# Fitting a helical minibinder to a DUF559 protein

The target is a DUF559 domain-containing protein from Bifidobacterium margollesii: MTGFMKKDSELCSSRQRVICTRLAEQIGIAPTFSLAVLVMRAGLGRPEANFRIDLPDGGYRLVDLAYPDLKLAIEYQGAYHADPSQMRADASRWNQLRALGWEIVFVTADDLRTDRTRRLIIEVIRATMRRQAILLNLAAVL

The starting design is a 78-residue minibinder: QSKAERYAKDFKKLMRQQLKKAIRKAKEEIDEDDSDDPDEKLKLIFMIIQAVMSEMIDEVKEFFKEEEEEEKKKKKKQ

Structure prediction before any mutation:
């Protein structure tokens, strides 16, 4: 509790603390922000966060981080989800984005654990950026 | 200085984008929770937003601290 309600710090009850902790883990704000800081420190430029990709059918998809000019999305994957229907929905979602020319790099907590793994995931992102730049340049010529 | 100003502008934009996501997610979670007390819902939303902001601010502070340390290392090598 950061002292939002000074009169009653107990306002963050046990139930409220459980809900707040669960939500923070589920929405992934802090790890996604840390990842944005990491790619900026590596000199890759500011990504867009919580980026909307519009679909031809009038729908849309929200991705954690994006470099839209390169059609590159970066998704943070938190704790493992074992639900098979969730896994099938995720695959269909990413195939829709790939059909639009997007590439997606998945980043896990393990990718961010040490300096070595952070450097490795950065090099994956950098290589993907170079590939997307080449592919999009070829598409513009054809 | 000018470099620091560009970073600050970038972080403000990123923080705004993440706050928009945090507000949306907090509302979704609270709507799924069967609490009918609107005052408790509002307090929970503010708690989540403040926690998220505090974490992002701490990350930005650490970024600039590390940038200062890297600049000092460069000057010592020269």

The site is mostly helical. It runs from the target's C20, L23 and A24, past I29 and F33, to V37 and M40, with R41, R46 and a loop carrying E48, A49 and N50 alongside. The binder meets it with two helices, and every substitution below is in the binder. All structures, and all judgments of whether binding rises, falls or holds, are computed rather than measured.

## Position 18 and the target's C20 patch

Would Q18H be worth keeping? Not especially: predicted binding barely changes, and the starting design stays. On the first helix, Q18 hydrogen-bonds to the backbone of the target's I29 and rests against I29 and A49. Histidine keeps that packing, adds T32 and F33, and bonds to T32 and the F33 backbone instead, apparently an even trade.

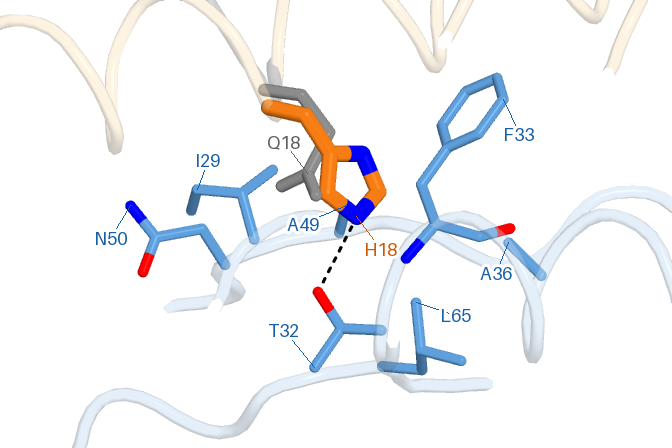
Q18H near the target's I29, T32, F33 and A49, with the old side chain gray, the new one orange and target residues blue. These views use one predicted model apiece and draw its polar contacts as dashes; the text counts only contacts that most of the models share.

How does the A51I candidate compare with the starting design? It is predicted to bind more tightly and becomes the best design so far. A51, on the second helix, makes no steady contact, whereas isoleucine reaches the target's C20 and A24. The binder's M47 and I48 also gain contacts there, though L44 leaves the target's I19. The larger hydrophobic side chain probably fills space that alanine leaves empty.

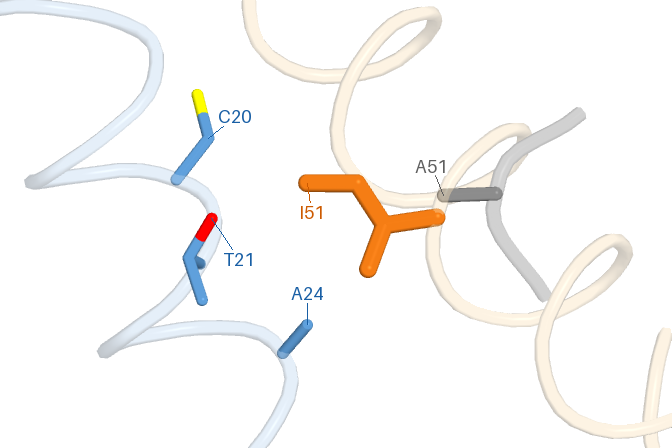
A51I beside the target's C20, T21 and A24.

Do Q18E, E29A and L44P together compromise binding? Yes, severely in the prediction, so they are dropped. E18 exchanges the bond to the target's I29 backbone for one to T32, A29 settles against L23, and P44 keeps C20 but loses Q16. Proline may disturb the second helix, but this candidate cannot single out a cause.

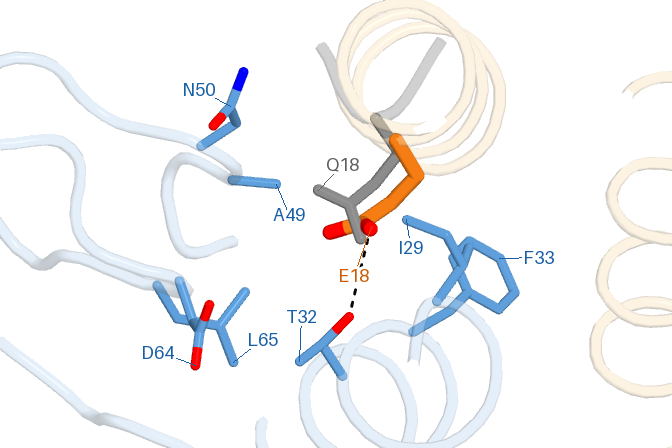
Q18E among the target's I29, T32, F33 and A49.

Would D10P, I48V and F63V be worth adopting as a set? No, computed binding falls steeply. P10 loses the salt bridge to the target's R46, the shorter V48 no longer reaches A24, and V63 gives up V37 and a backbone hydrogen bond to R41. The interface thins in several places, and any of them could matter.

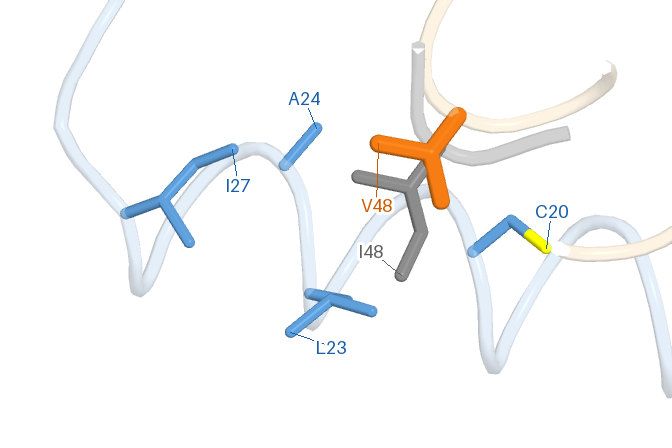
I48V facing the target's C20, L23, A24 and I27.

## Around the target's I29 and F33

How does M56Q fare against the best design so far? It is predicted to bind far more weakly and is set aside. From the second helix, M56 lies against the target's I29 and F33. Glutamine keeps only F33, and the binder's I51 loses its contact with A24. A polar amide is about as long as methionine but probably suits this greasy surface poorly.

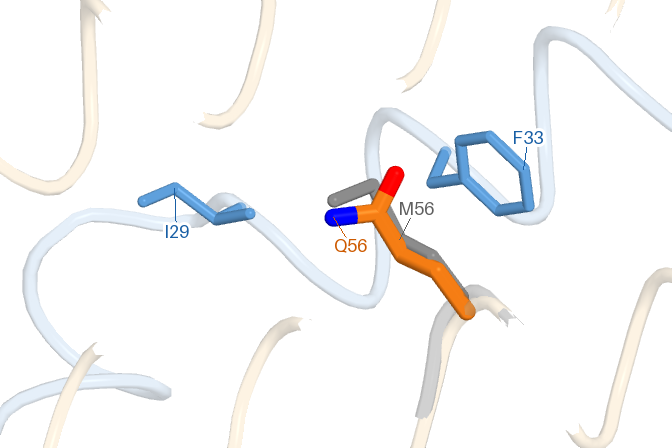
M56Q next to the target's I29 and F33.

Does Q18W cost the design anything? Yes, the predicted loss is large. Tryptophan bonds to the target's T32 and touches F33 but abandons I29 and A49, and the salt bridge from the binder's K21 to the target's D64 disappears. Since histidine is tolerated here, the likely problem is the bulk of the double ring.

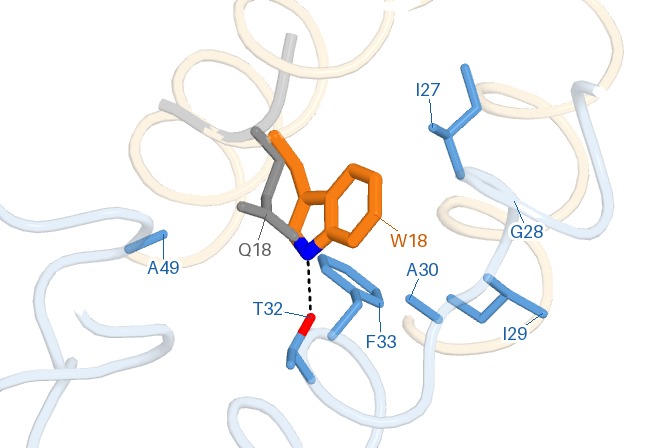
Q18W with the target's I29, T32, F33 and A49.

Is Q18H worth keeping now that I51 is in place? Again not especially: modelled binding is about level, and Q18 stays. Histidine makes the same bonds to the target's T32 and F33 backbone as before, while the binder's M56 slips off I29. A longer list of contacts at one position need not mean a better design.

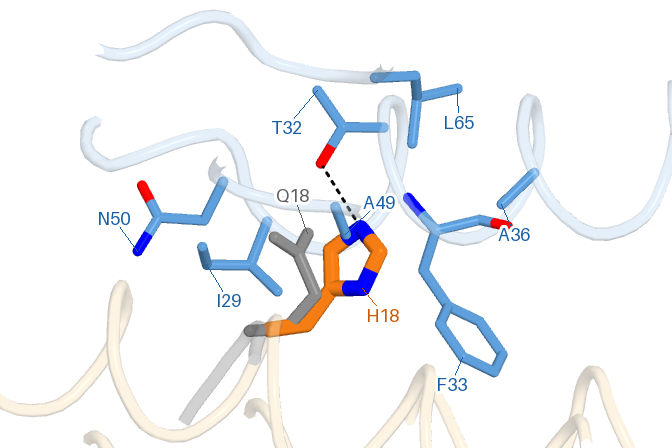
Q18H beside the target's I29, T32, F33 and A49.

## Along the second helix and across to the first

How does a candidate with D10S, L44Q and I51M compare? Its predicted binding is far weaker, and it has no reliable placement on the target from which to read new contacts. It removes the charge that pairs with the target's R46 and changes both L44 and I51, which sit on C20. Their separate effects are unknown.

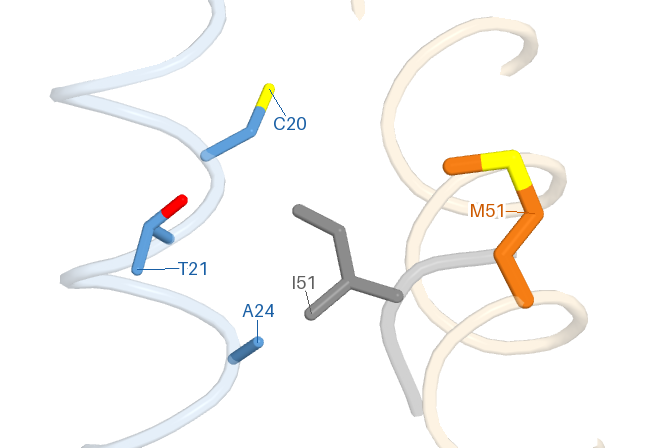
I51M near the target's C20, T21 and A24, with the variant laid onto the earlier design's pose.

Does L44F compromise binding? No, it roughly matches the best design so far in the prediction, though it is not carried forward. Phenylalanine keeps leucine's contacts with the target's Q16 and C20 and extends to F4 and M5. There seems to be room for a ring, but the contacts do not explain why it brings no gain.

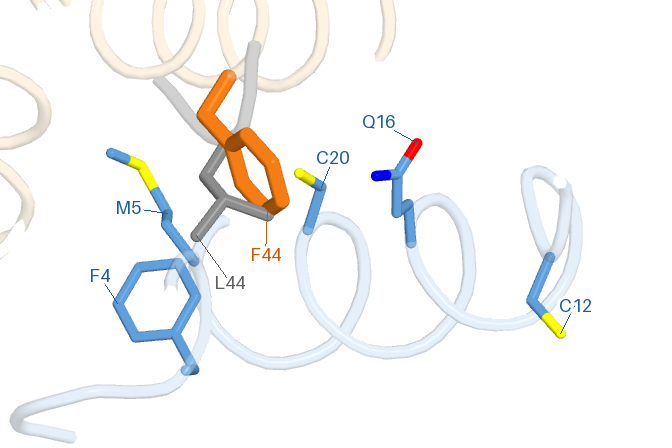
L44F among the target's F4, M5, C12, Q16 and C20.

Should M15D, A22I and E59V be adopted together? No, predicted binding drops sharply, and the complex cannot be modelled with confidence. In the best design so far, M15 touches the target's F33, A22 sits against I29, and E59 hydrogen-bonds to S34. A charge beside an aromatic ring, crowding at I29 and a lost bond are all plausible causes.

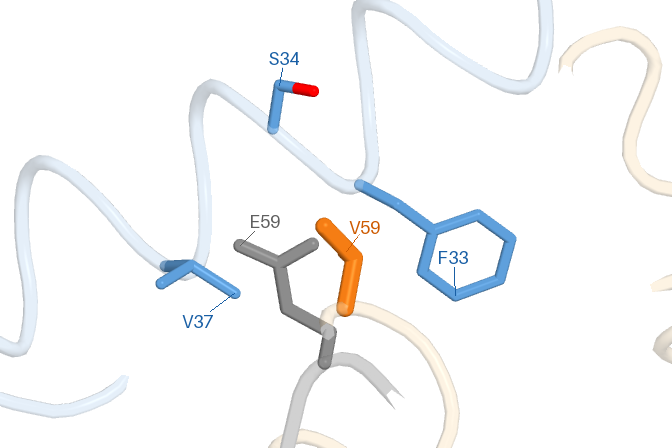
E59V by the target's F33, S34 and V37.

What does F63M do to binding? It weakens it greatly in the prediction, so F63 stays. Methionine still touches the target's V37 and R41, but the backbone hydrogen bond to R41 goes, as does the packing of the binder's E66 on that arginine. A flat, rigid ring may support this end of the interface better than a flexible chain.

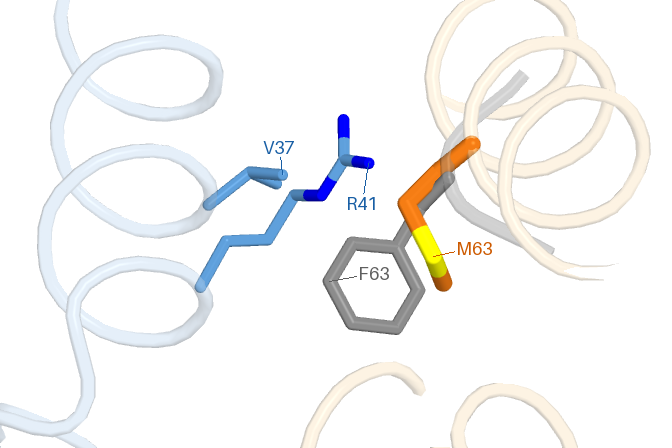
F63M against the target's V37 and R41.

Do Q1M, K13T and E59D harm binding? No, the computed result is about the same, and the best design so far stands. Position 1 has no lasting target contact either way. T13 still touches the target's R46 without placing a positive charge beside it, while D59 keeps F33 and the S34 bond but loses V37. Small gains and losses could be cancelling.

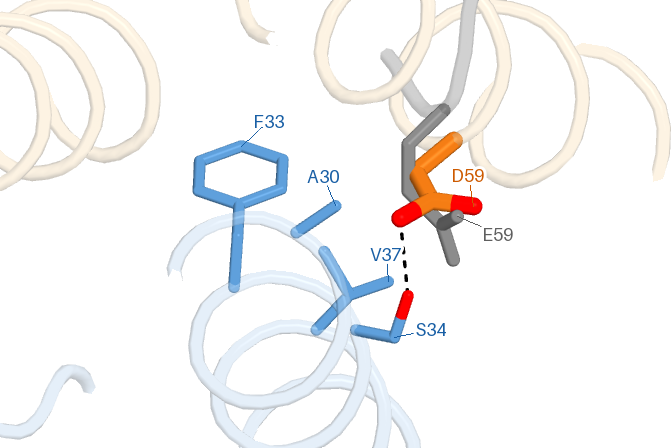
E59D near the target's A30, F33, S34 and V37.

Would F11Y, E59Q and F63D be worth keeping? No, modelled binding declines heavily. Y11 retains the target's V37 and M40, Q59 loses V37 and the S34 bond, and D63 forms a salt bridge with R41. That new charge pair does not rescue the candidate. Losing the F63 ring is a reasonable suspect given F63M, though the other substitutions may contribute.

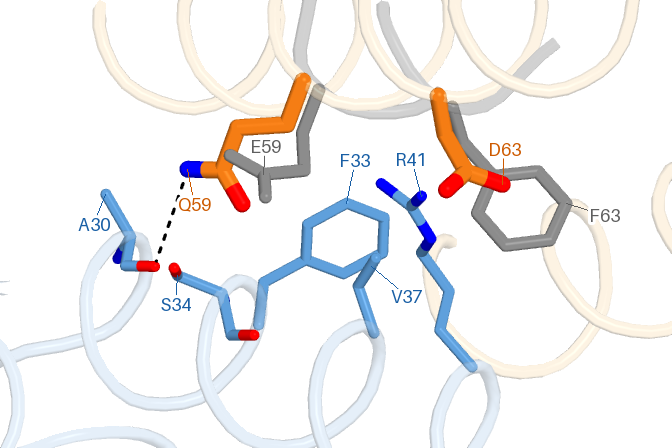
E59Q and F63D facing the target's F33, S34, V37 and R41.

How does the candidate carrying A22P, E40D and E59R compare? It is expected to bind far more weakly, and no trustworthy pose emerges. Proline interrupts the first helix where it meets the target's I29, aspartate shortens the side chain that bonds to Q16, and arginine reverses the charge beside S34. The blame cannot be divided among them.

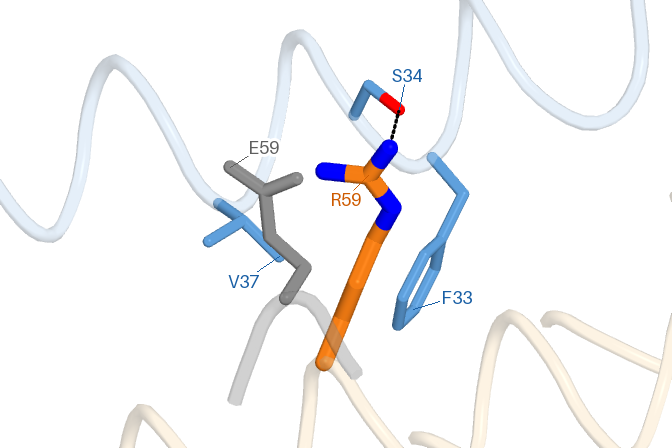
E59R alongside the target's F33, S34 and V37.

## Facing the target's R46, F33 and N50

Do K13Y, Q18W and V60Y compromise binding? Yes, the predicted drop is large, and the binder's position is left uncertain. Large aromatics replace K13, next to the target's R46, and Q18 and V60, both near F33. Q18W does badly enough alone that this says little about either tyrosine.

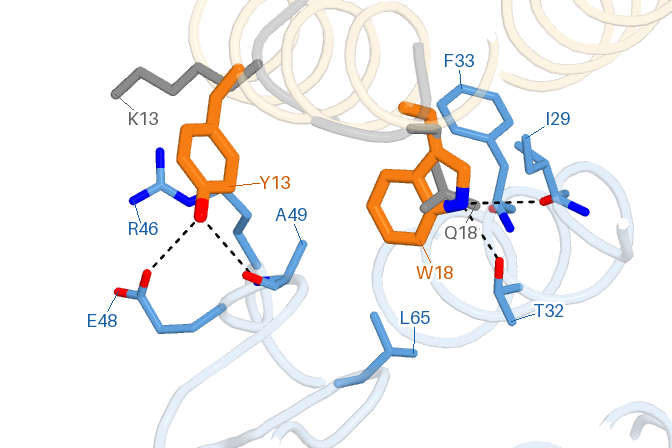
Q18W and K13Y near the target's I29, F33, R46 and A49.

Would K13I, Q18H and K21A be worth adopting together? Yes, predicted binding improves, and all three are kept. I13 rests on the target's R46 without lysine's repelling charge. H18 packs against I29, T32, F33 and A49, this time without hydrogen bonds. A21 keeps N50 but gives up I29 and the D64 salt bridge. The binder's K25 now pairs with D64, and its R24 reaches N50 and L62.

Q18H alone is neutral, so the gain presumably involves K13I, K21A or the combination. Charge relief may not be the whole explanation, since the candidate with K13T only draws level.

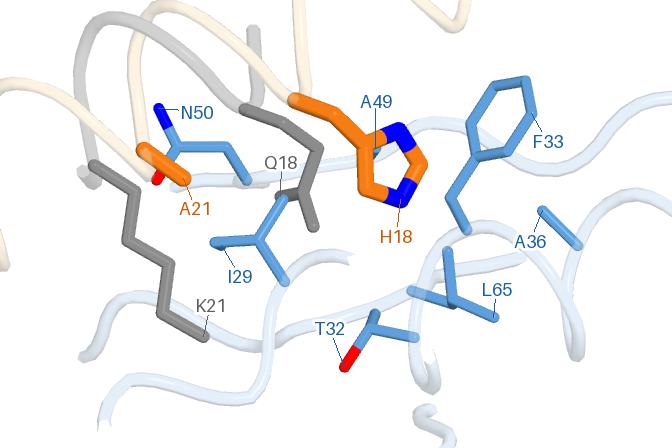
Q18H and K21A with the target's I29, T32, F33, A49 and N50.

## What this target wants

The best design overall carries K13I, Q18H, K21A and A51I. It is predicted to bind better than the start, with a confidently modelled interface: QSKAERYAKDFKILMRQHLKAAIRKAKEEIDEDDSDDPDEKLKLIFMIIQIVMSEMIDEVKEFFKEEEEEEKKKKKKQ

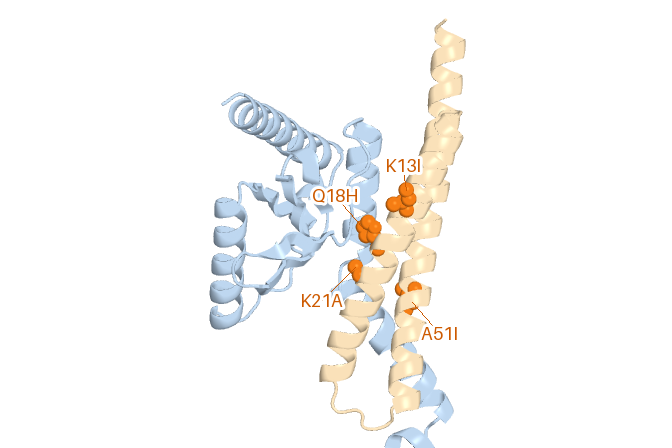
The final complex, with the target pale blue, the binder pale orange and side chains that differ from the start as orange spheres.

The predictions favor hydrophobic coverage along the target's helices. The clearest single-substitution evidence supports isoleucine at binder position 51 against the target's C20 and A24, methionine at 56 against F33, and phenylalanine at 63 against V37 and R41. Position 18 accepts glutamine or histidine, and 44 accepts leucine or phenylalanine.

Around that core, the best model pairs the binder's D10 with R46, Q17 with E48 and A49, K25 with D64, E59 with S34 and E66 with R41, although none of these partners is tested alone. Isoleucine at 13 and alanine at 21 are favored as a package with H18.

The predictions argue against tryptophan at 18, glutamine at 56 and giving up the ring at 63. Helix prolines also look risky, though they appear only alongside other substitutions.